Recognition of a KfrA domain by a helical minibinder

The target is a KfrA N-terminal DNA-binding domain-containing protein from Shewanella.

Target sequence: MSQIEQVIAAAKSIAIKGHTPTIALIKSRVGKLPMPAIVQGLQQFKAIPQSEWKNIADVNLDAENADNTPQPTIEELLSNQKTMQQHIQALTDRVTELEKLLTPKAK

Its site spans a long, leucine-rich C-terminal helix and several shorter helices nearer the N-terminus. The binder has 84 residues and three helices.

Starting binder: MSLEQVEERLEDMADLPEMDEPSDVMFMVGLLLRYMPAYLEALARAPPTRRNRRRVRRIRRMLRRQLRRLRRNYRRVMRRLRNQ

Predicted complex (target, then binder):
Amino acid sequence: MSQIEQVIAAAKSIAIKGHTPTIALIKSRVGKLPMPAIVQGLQQFKAIPQSEWKNIADVNLDAENADNTPQPTIEELLSNQKTMQQHIQALTDRVTELEKLLTPKAK
Amino acid sequence: MSLEQVEERLEDMADLPEMDEPSDVMFMVGLLLRYMPAYLEALARAPPTRRNRRRVRRIRRMLRRQLRRLRRNYRRVMRRLRNQ
């Protein structure tokens, strides 16, 4: 059973119990799967109409992950980290400007 | 993409689980930051209601939370480097 199929099965099991399948709930069920697979599987589950949920496999997962691509190098992680922190700062500045536009000044 | 569609995507990611792998942290933060500019642009064109001001305050909280996640992740990566 593929990683995506495991996520879809977890999402179904949550939804059948009357709960909304969230990334956190799915992660608690399939904890070792990488986040890209969890996000993709949830998106695919949301596209499945409830009338077709019976077709979703419930079998125990063989948990053999396809070998993921090796993790990014430490250098790549540090570079991406720096870029993302800069991006967050730019978005925070944009939020500050937006707050000024949405909040009238005292007249 | 509509303000509601972008907001739904952001809400799916609002309560991220604890993640052990640095690449998973980077992936989820990166995904959230990808949707943020479209959301802010839509809010800039929206009327200045109390609801829309609340949405902007929520975004500020989300950004602060993601910054804390990235800083924790950075320390984790630096620890990995020292242990090589």

All structures and binding changes here are computed, and none is confirmed by measurement. Each candidate is compared with the parent sequence, the best design so far. Residues are the binder's unless marked as the target's.

The first candidate swaps M to T at position 28, R to L at 53 and L to Y at 67. M28 rests on target M35 and V39, R53 hydrogen-bonds to the backbone of target L102, and L67 meets target I88. Predicted affinity declines sharply. The pose shifts, and although L53 and Y67 reach more of the long helix, the hydrogen bond disappears and T28 only grazes target M35. Threonine is probably too short for that nonpolar patch.

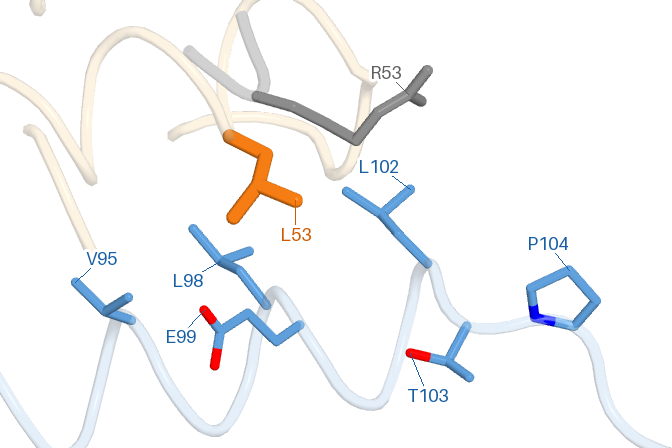
R to L at 53 beside target L98, E99 and L102, with the old side chain gray, the new one orange and target residues blue. These views use one predicted model apiece and draw its polar contacts as dashes; a bond that most other predictions lack is treated as absent in the text.

The next candidate swaps E to D at position 21, S to N at 23 and V to A at 29. Loop residue E21 brushes target Q71, while in helix 2 S23 touches target P72 and V29 target M84. This variant shows much better predicted binding and becomes the parent sequence. N23 adds a hydrogen bond to target Q71, while D21 and A29 make little or no contact. Smaller side chains may let the helices settle, but no swap can be credited alone.

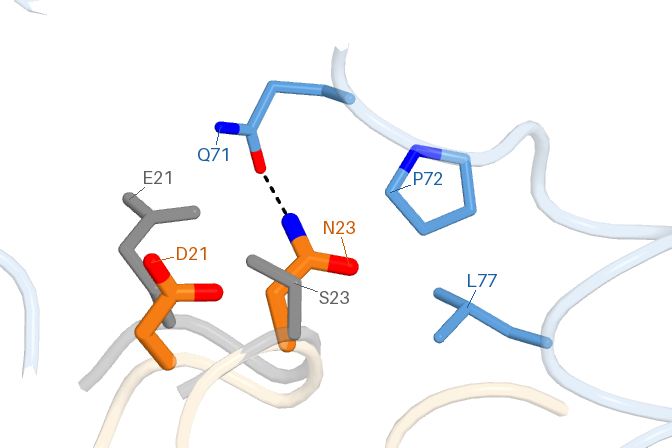
S to N at 23 and E to D at 21, near target Q71, P72 and L77.

N to L at position 23 comes with R to S at 64 and L to W at 81. N23 bonds to target Q71, R64 skims target T92, and L81 covers target I74. The swaps greatly weaken modelled binding. In a shifted pose, L23 leaves target Q71 and P72, S64 touches nothing steadily, and W81 extends to target L77. Leucine may suit the loop poorly, or tryptophan may displace the helix end.

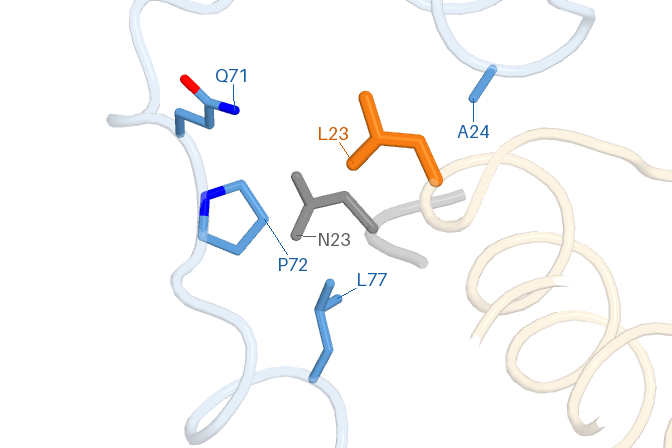
N to L at 23, with target A24, Q71, P72 and L77.

Another candidate swaps E to Q at position 8, M to G at 36 and L to Y at 40. E8 forms a salt bridge with target K46, while M36 and L40 lie against target L91 and V95. Expected affinity is greatly reduced. The binder moves, Q8 loses the bridge, G36 loses contact, and Y40 lands on target L98 and L102. Lost charge, a helix-loosening glycine and a bulky ring could each contribute.

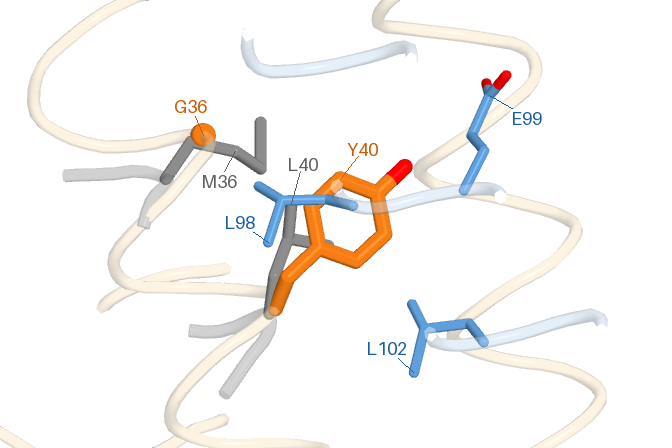
L to Y at 40 and M to G at 36 with target L98, E99 and L102, the old binder overlaid on the new pose.

D to W at position 12 is paired with R to V at 60. The original residues form salt bridges with target K46 and E99, respectively. Computed affinity falls far below that of the parent sequence. No reliable pose emerges, so new contacts cannot be described. Removing charge pairs at opposite ends of the site plausibly unsettles the binder.

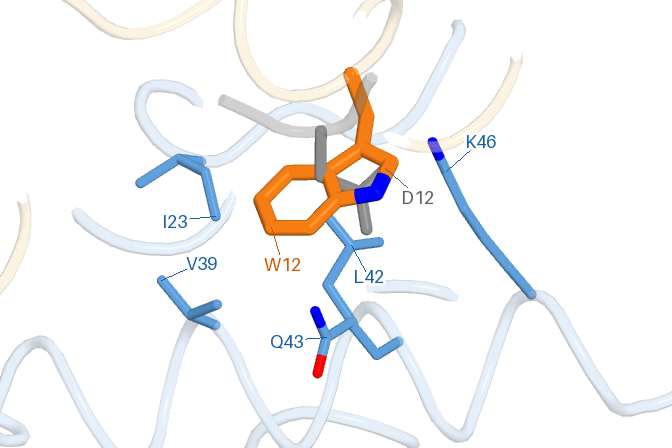
D to W at 12, with target I23, V39, L42, Q43 and K46.

Next come E to R at position 41, L to A at 43 and V to I at 56. E41 and L43 lightly touch target R94 and L98, while V56 nestles among target L98, E99 and L102. The variant shows much poorer predicted binding. The pose changes, R41 and A43 lose contact, and I56 keeps only target L102. Repulsion from target R94 and thinner nonpolar cover are possible causes.

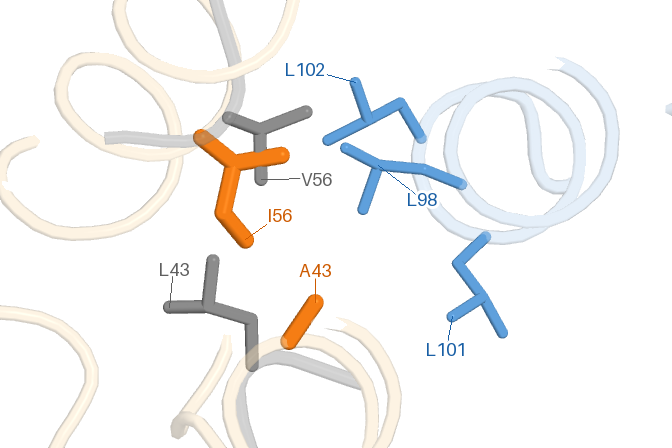
V to I at 56 and L to A at 43 near target L98, L101 and L102, the old binder overlaid on the new pose.

P to G at position 22 accompanies R to H at 64. The old residues only graze target L77 and T92, respectively. Together the swaps markedly weaken modelled binding. H64 settles against target T92, but G22 makes no steady contact and N23 leaves target Q71 and P72. Proline may be needed to stiffen the start of helix 2.

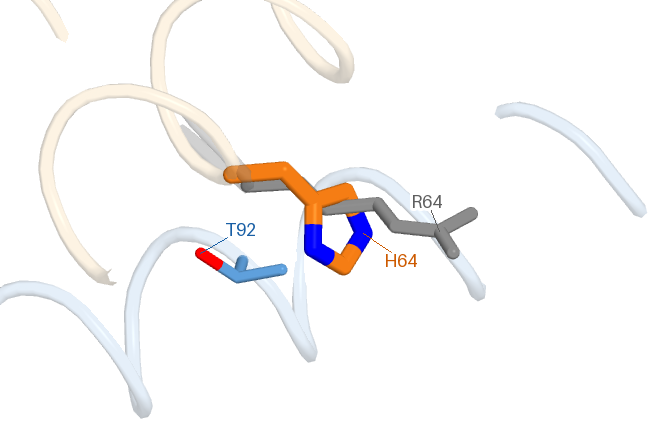
R to H at 64, beside target T92.

The following candidate swaps M to Y at position 26, L to V at 40 and V to L at 56. M26 lies on target N80, Q81 and M84, L40 on target V95, and V56 around target L98 and L102. Expected affinity is essentially unchanged, so the parent sequence stays. Y26 adds hydrogen bonds to target Q81 and the L77 backbone, V40 holds its contact, and L56 also reaches target V95. The new bonds may merely repay the cost of displacing water.

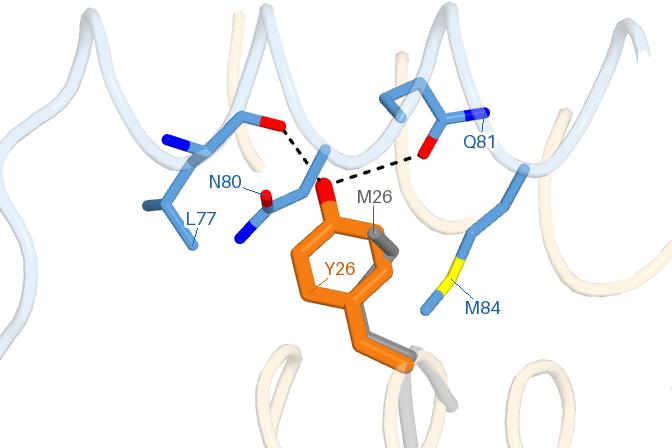
M to Y at 26, among target L77, N80, Q81 and M84.

N to S at position 23 is tried with A to G at 44 and R to Q at 57. N23 bonds to target Q71, while A44 and R57 brush target L98 and E99. Predicted affinity hardly departs from that of the parent sequence, which is retained. S23 keeps target P72 without the hydrogen bond, and the other contacts stay faint. That bond therefore seems an unlikely explanation for the earlier gain.

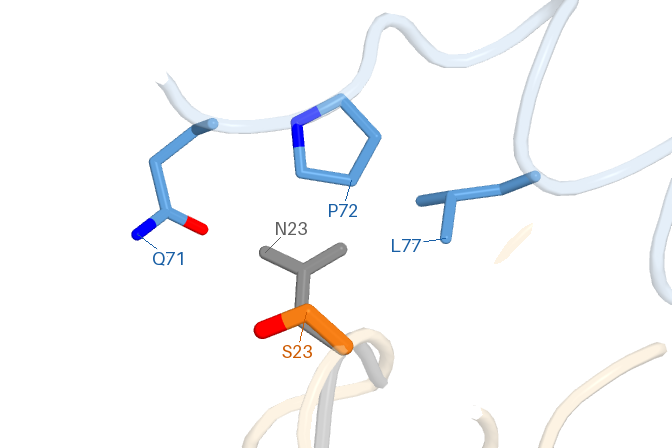
N to S at 23, near target Q71, P72 and L77.

L to Y at position 40 returns, now with R to H at 57. L40 rests on target V95, and R57 skims target E99. This variant shows far poorer computed binding. The pose shifts, Y40 moves to target R94 and bonds to its backbone, and H57 loses contact. Both Y40 candidates are displaced while valine is tolerated, suggesting too little room for a ring.

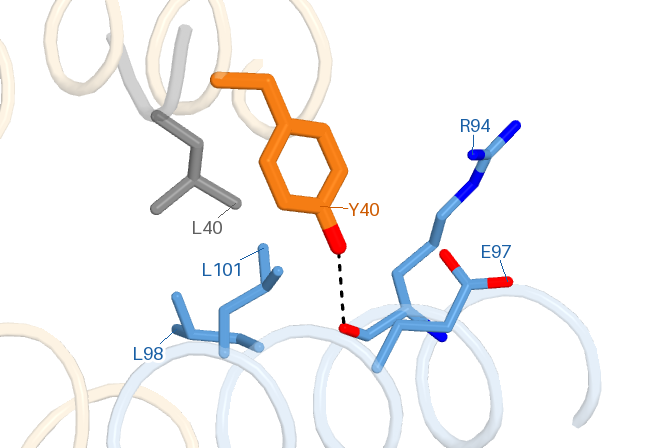
L to Y at 40 with target R94, E97, L98 and L101, the old binder overlaid on the new pose.

M to L at position 26 is combined with L to R at 67. M26 contacts target N80, Q81 and M84, and L67 target I88 and Q89. The pair strengthens predicted binding and enters the parent sequence. L26 keeps the same partners, perhaps with less flexibility to lose on binding. R67 still lies on target I88 and hydrogen-bonds to target Q89, so its long stem and polar tip appear to suit this mixed surface.

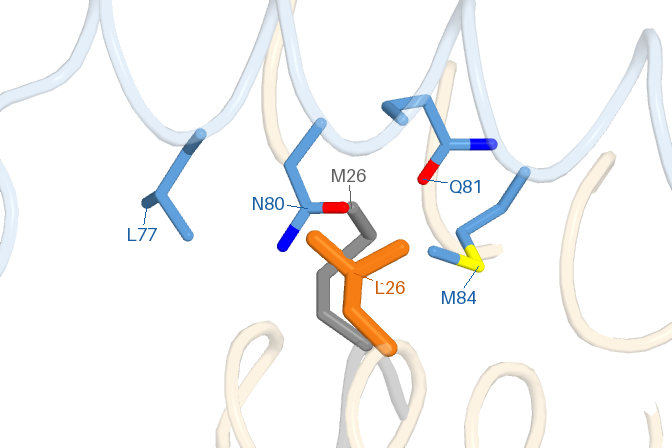
M to L at 26, against target L77, N80, Q81 and M84.

L to M at position 26 is then paired with R to I at 69. L26 sits on target N80, Q81 and M84, while R69 has no steady partner. Modelled affinity is reduced. M26 touches the same residues and I69 none, so their contacts do not explain the decline. Leucine may fit better, or isoleucine may be unfavorable away from the interface.

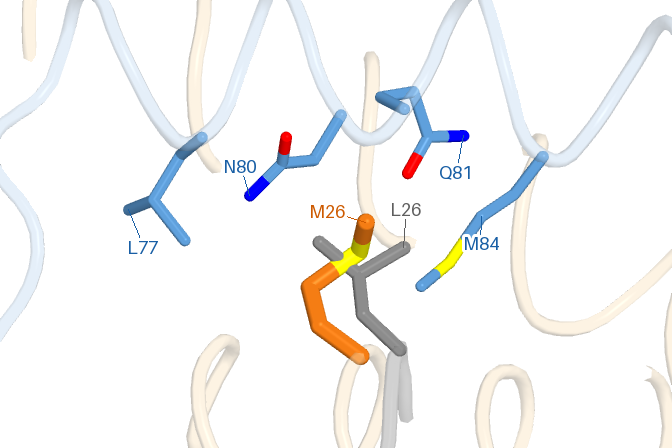
L to M at 26, with target L77, N80, Q81 and M84.

A further candidate swaps E to L at position 7 and R to T at 34, neither of which steadily touches the target. Computed affinity stays level, and the swaps are not kept. The new residues also remain off the interface, which probably explains the tolerance.

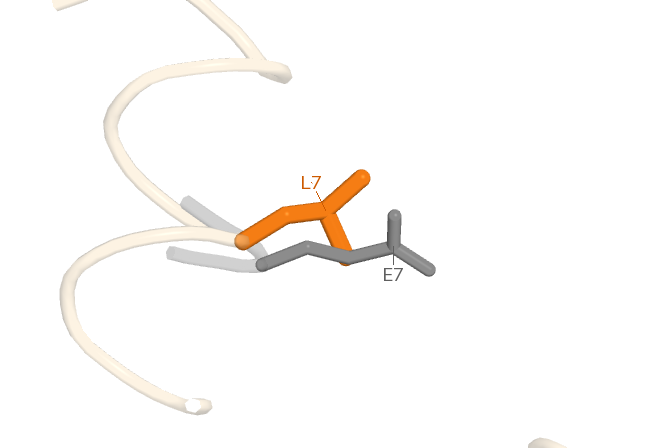
E to L at 7, with no target residue close enough to draw.

L to M at position 26, R to T at 34 and R to I at 69 are now combined. Only L26 has steady partners, target N80, Q81 and M84. The variant shows poorer predicted binding. M26 keeps those partners, and T34 and I69 gain none. As T34 was tolerated before, suspicion falls on M26 and I69, whose effects remain inseparable.

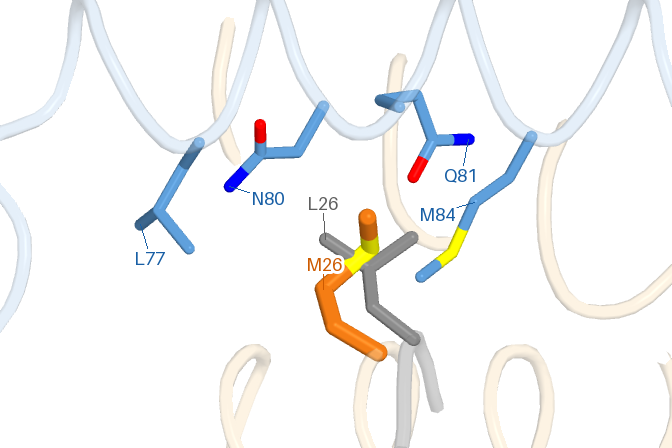
L to M at 26, again with target L77, N80, Q81 and M84.

D to E at position 12 joins A to S at 44 and L to I at 70. D12 pairs with target K46, A44 grazes target L98, and L70 spans target M84, Q85 and I88. These swaps severely weaken modelled binding. S44 changes little and E12 keeps its salt bridge, but E8 loses its own, and I70 lets go of target M84 and I88. Branching near the backbone may deny isoleucine the reach of leucine.

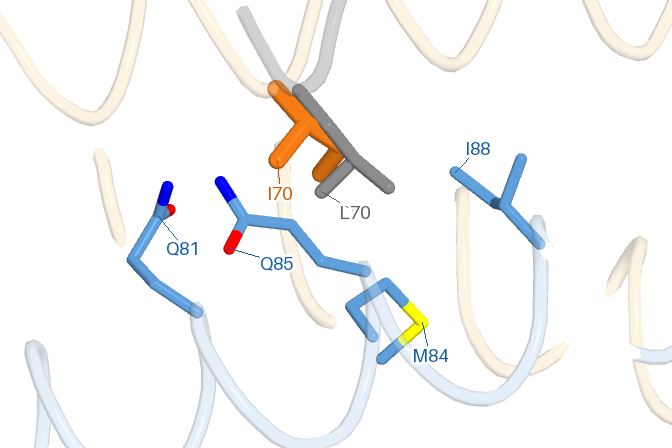
L to I at 70, with target Q81, M84, Q85 and I88.

Another candidate swaps A to G at position 44, N to I at 52 and R to K at 80. A44 and N52 lightly touch target L98 and L102, while R80 leans on target I74. Expected affinity is much reduced. I52 gains a hold on target L102, but G44 and K80 have no steady contact. Since G44 was tolerated earlier, the changes near the ends of helix 3 are likelier causes.

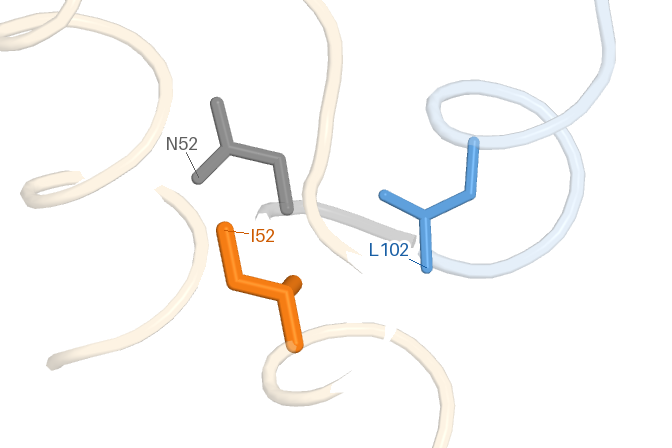
N to I at 52 beside target L102, the old binder overlaid on the new pose.

The best design carries D21, N23, L26, A29 and R67, and is predicted to bind far better than the starting binder.

Final binder: MSLEQVEERLEDMADLPEMDDPNDVLFMAGLLLRYMPAYLEALARAPPTRRNRRRVRRIRRMLRRQRRRLRRNYRRVMRRLRNQ

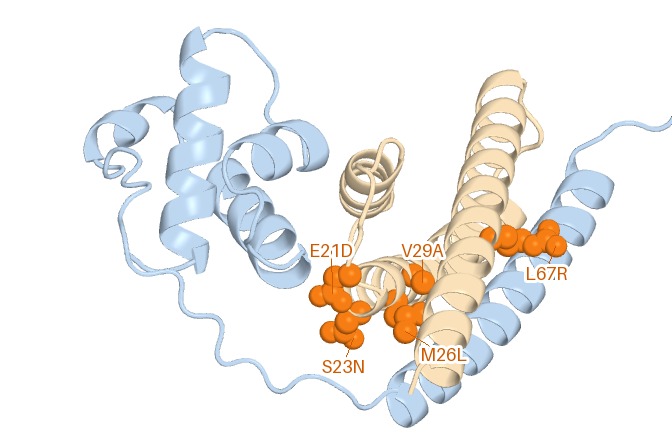
The final complex, with the target pale blue, the binder pale orange and side chains that differ from the start as orange spheres.

The predictions favor a nonpolar seam along the target's long helix, from I74 to L102. This means leucine at binder positions 26 and 70 against target M84, and aliphatic side chains at 33, 36, 40, 56 and 63 along target I88 to L102. P17, F27 and M28 cover the separate patch around target M35 and V39. At the edges, the models favor acidic residues at 8 and 12 for target K46, and arginines at 53, 60 and 67 for the target's L102 backbone, E99 and Q89.

With the caution that swaps were always grouped, the predictions argue against tyrosine at 40, isoleucine at 70, glycine at 22 or 36, a shortened side chain at 28, and removal of the flanking salt bridges. They favor preserving the fit of the whole seam over adding isolated contacts.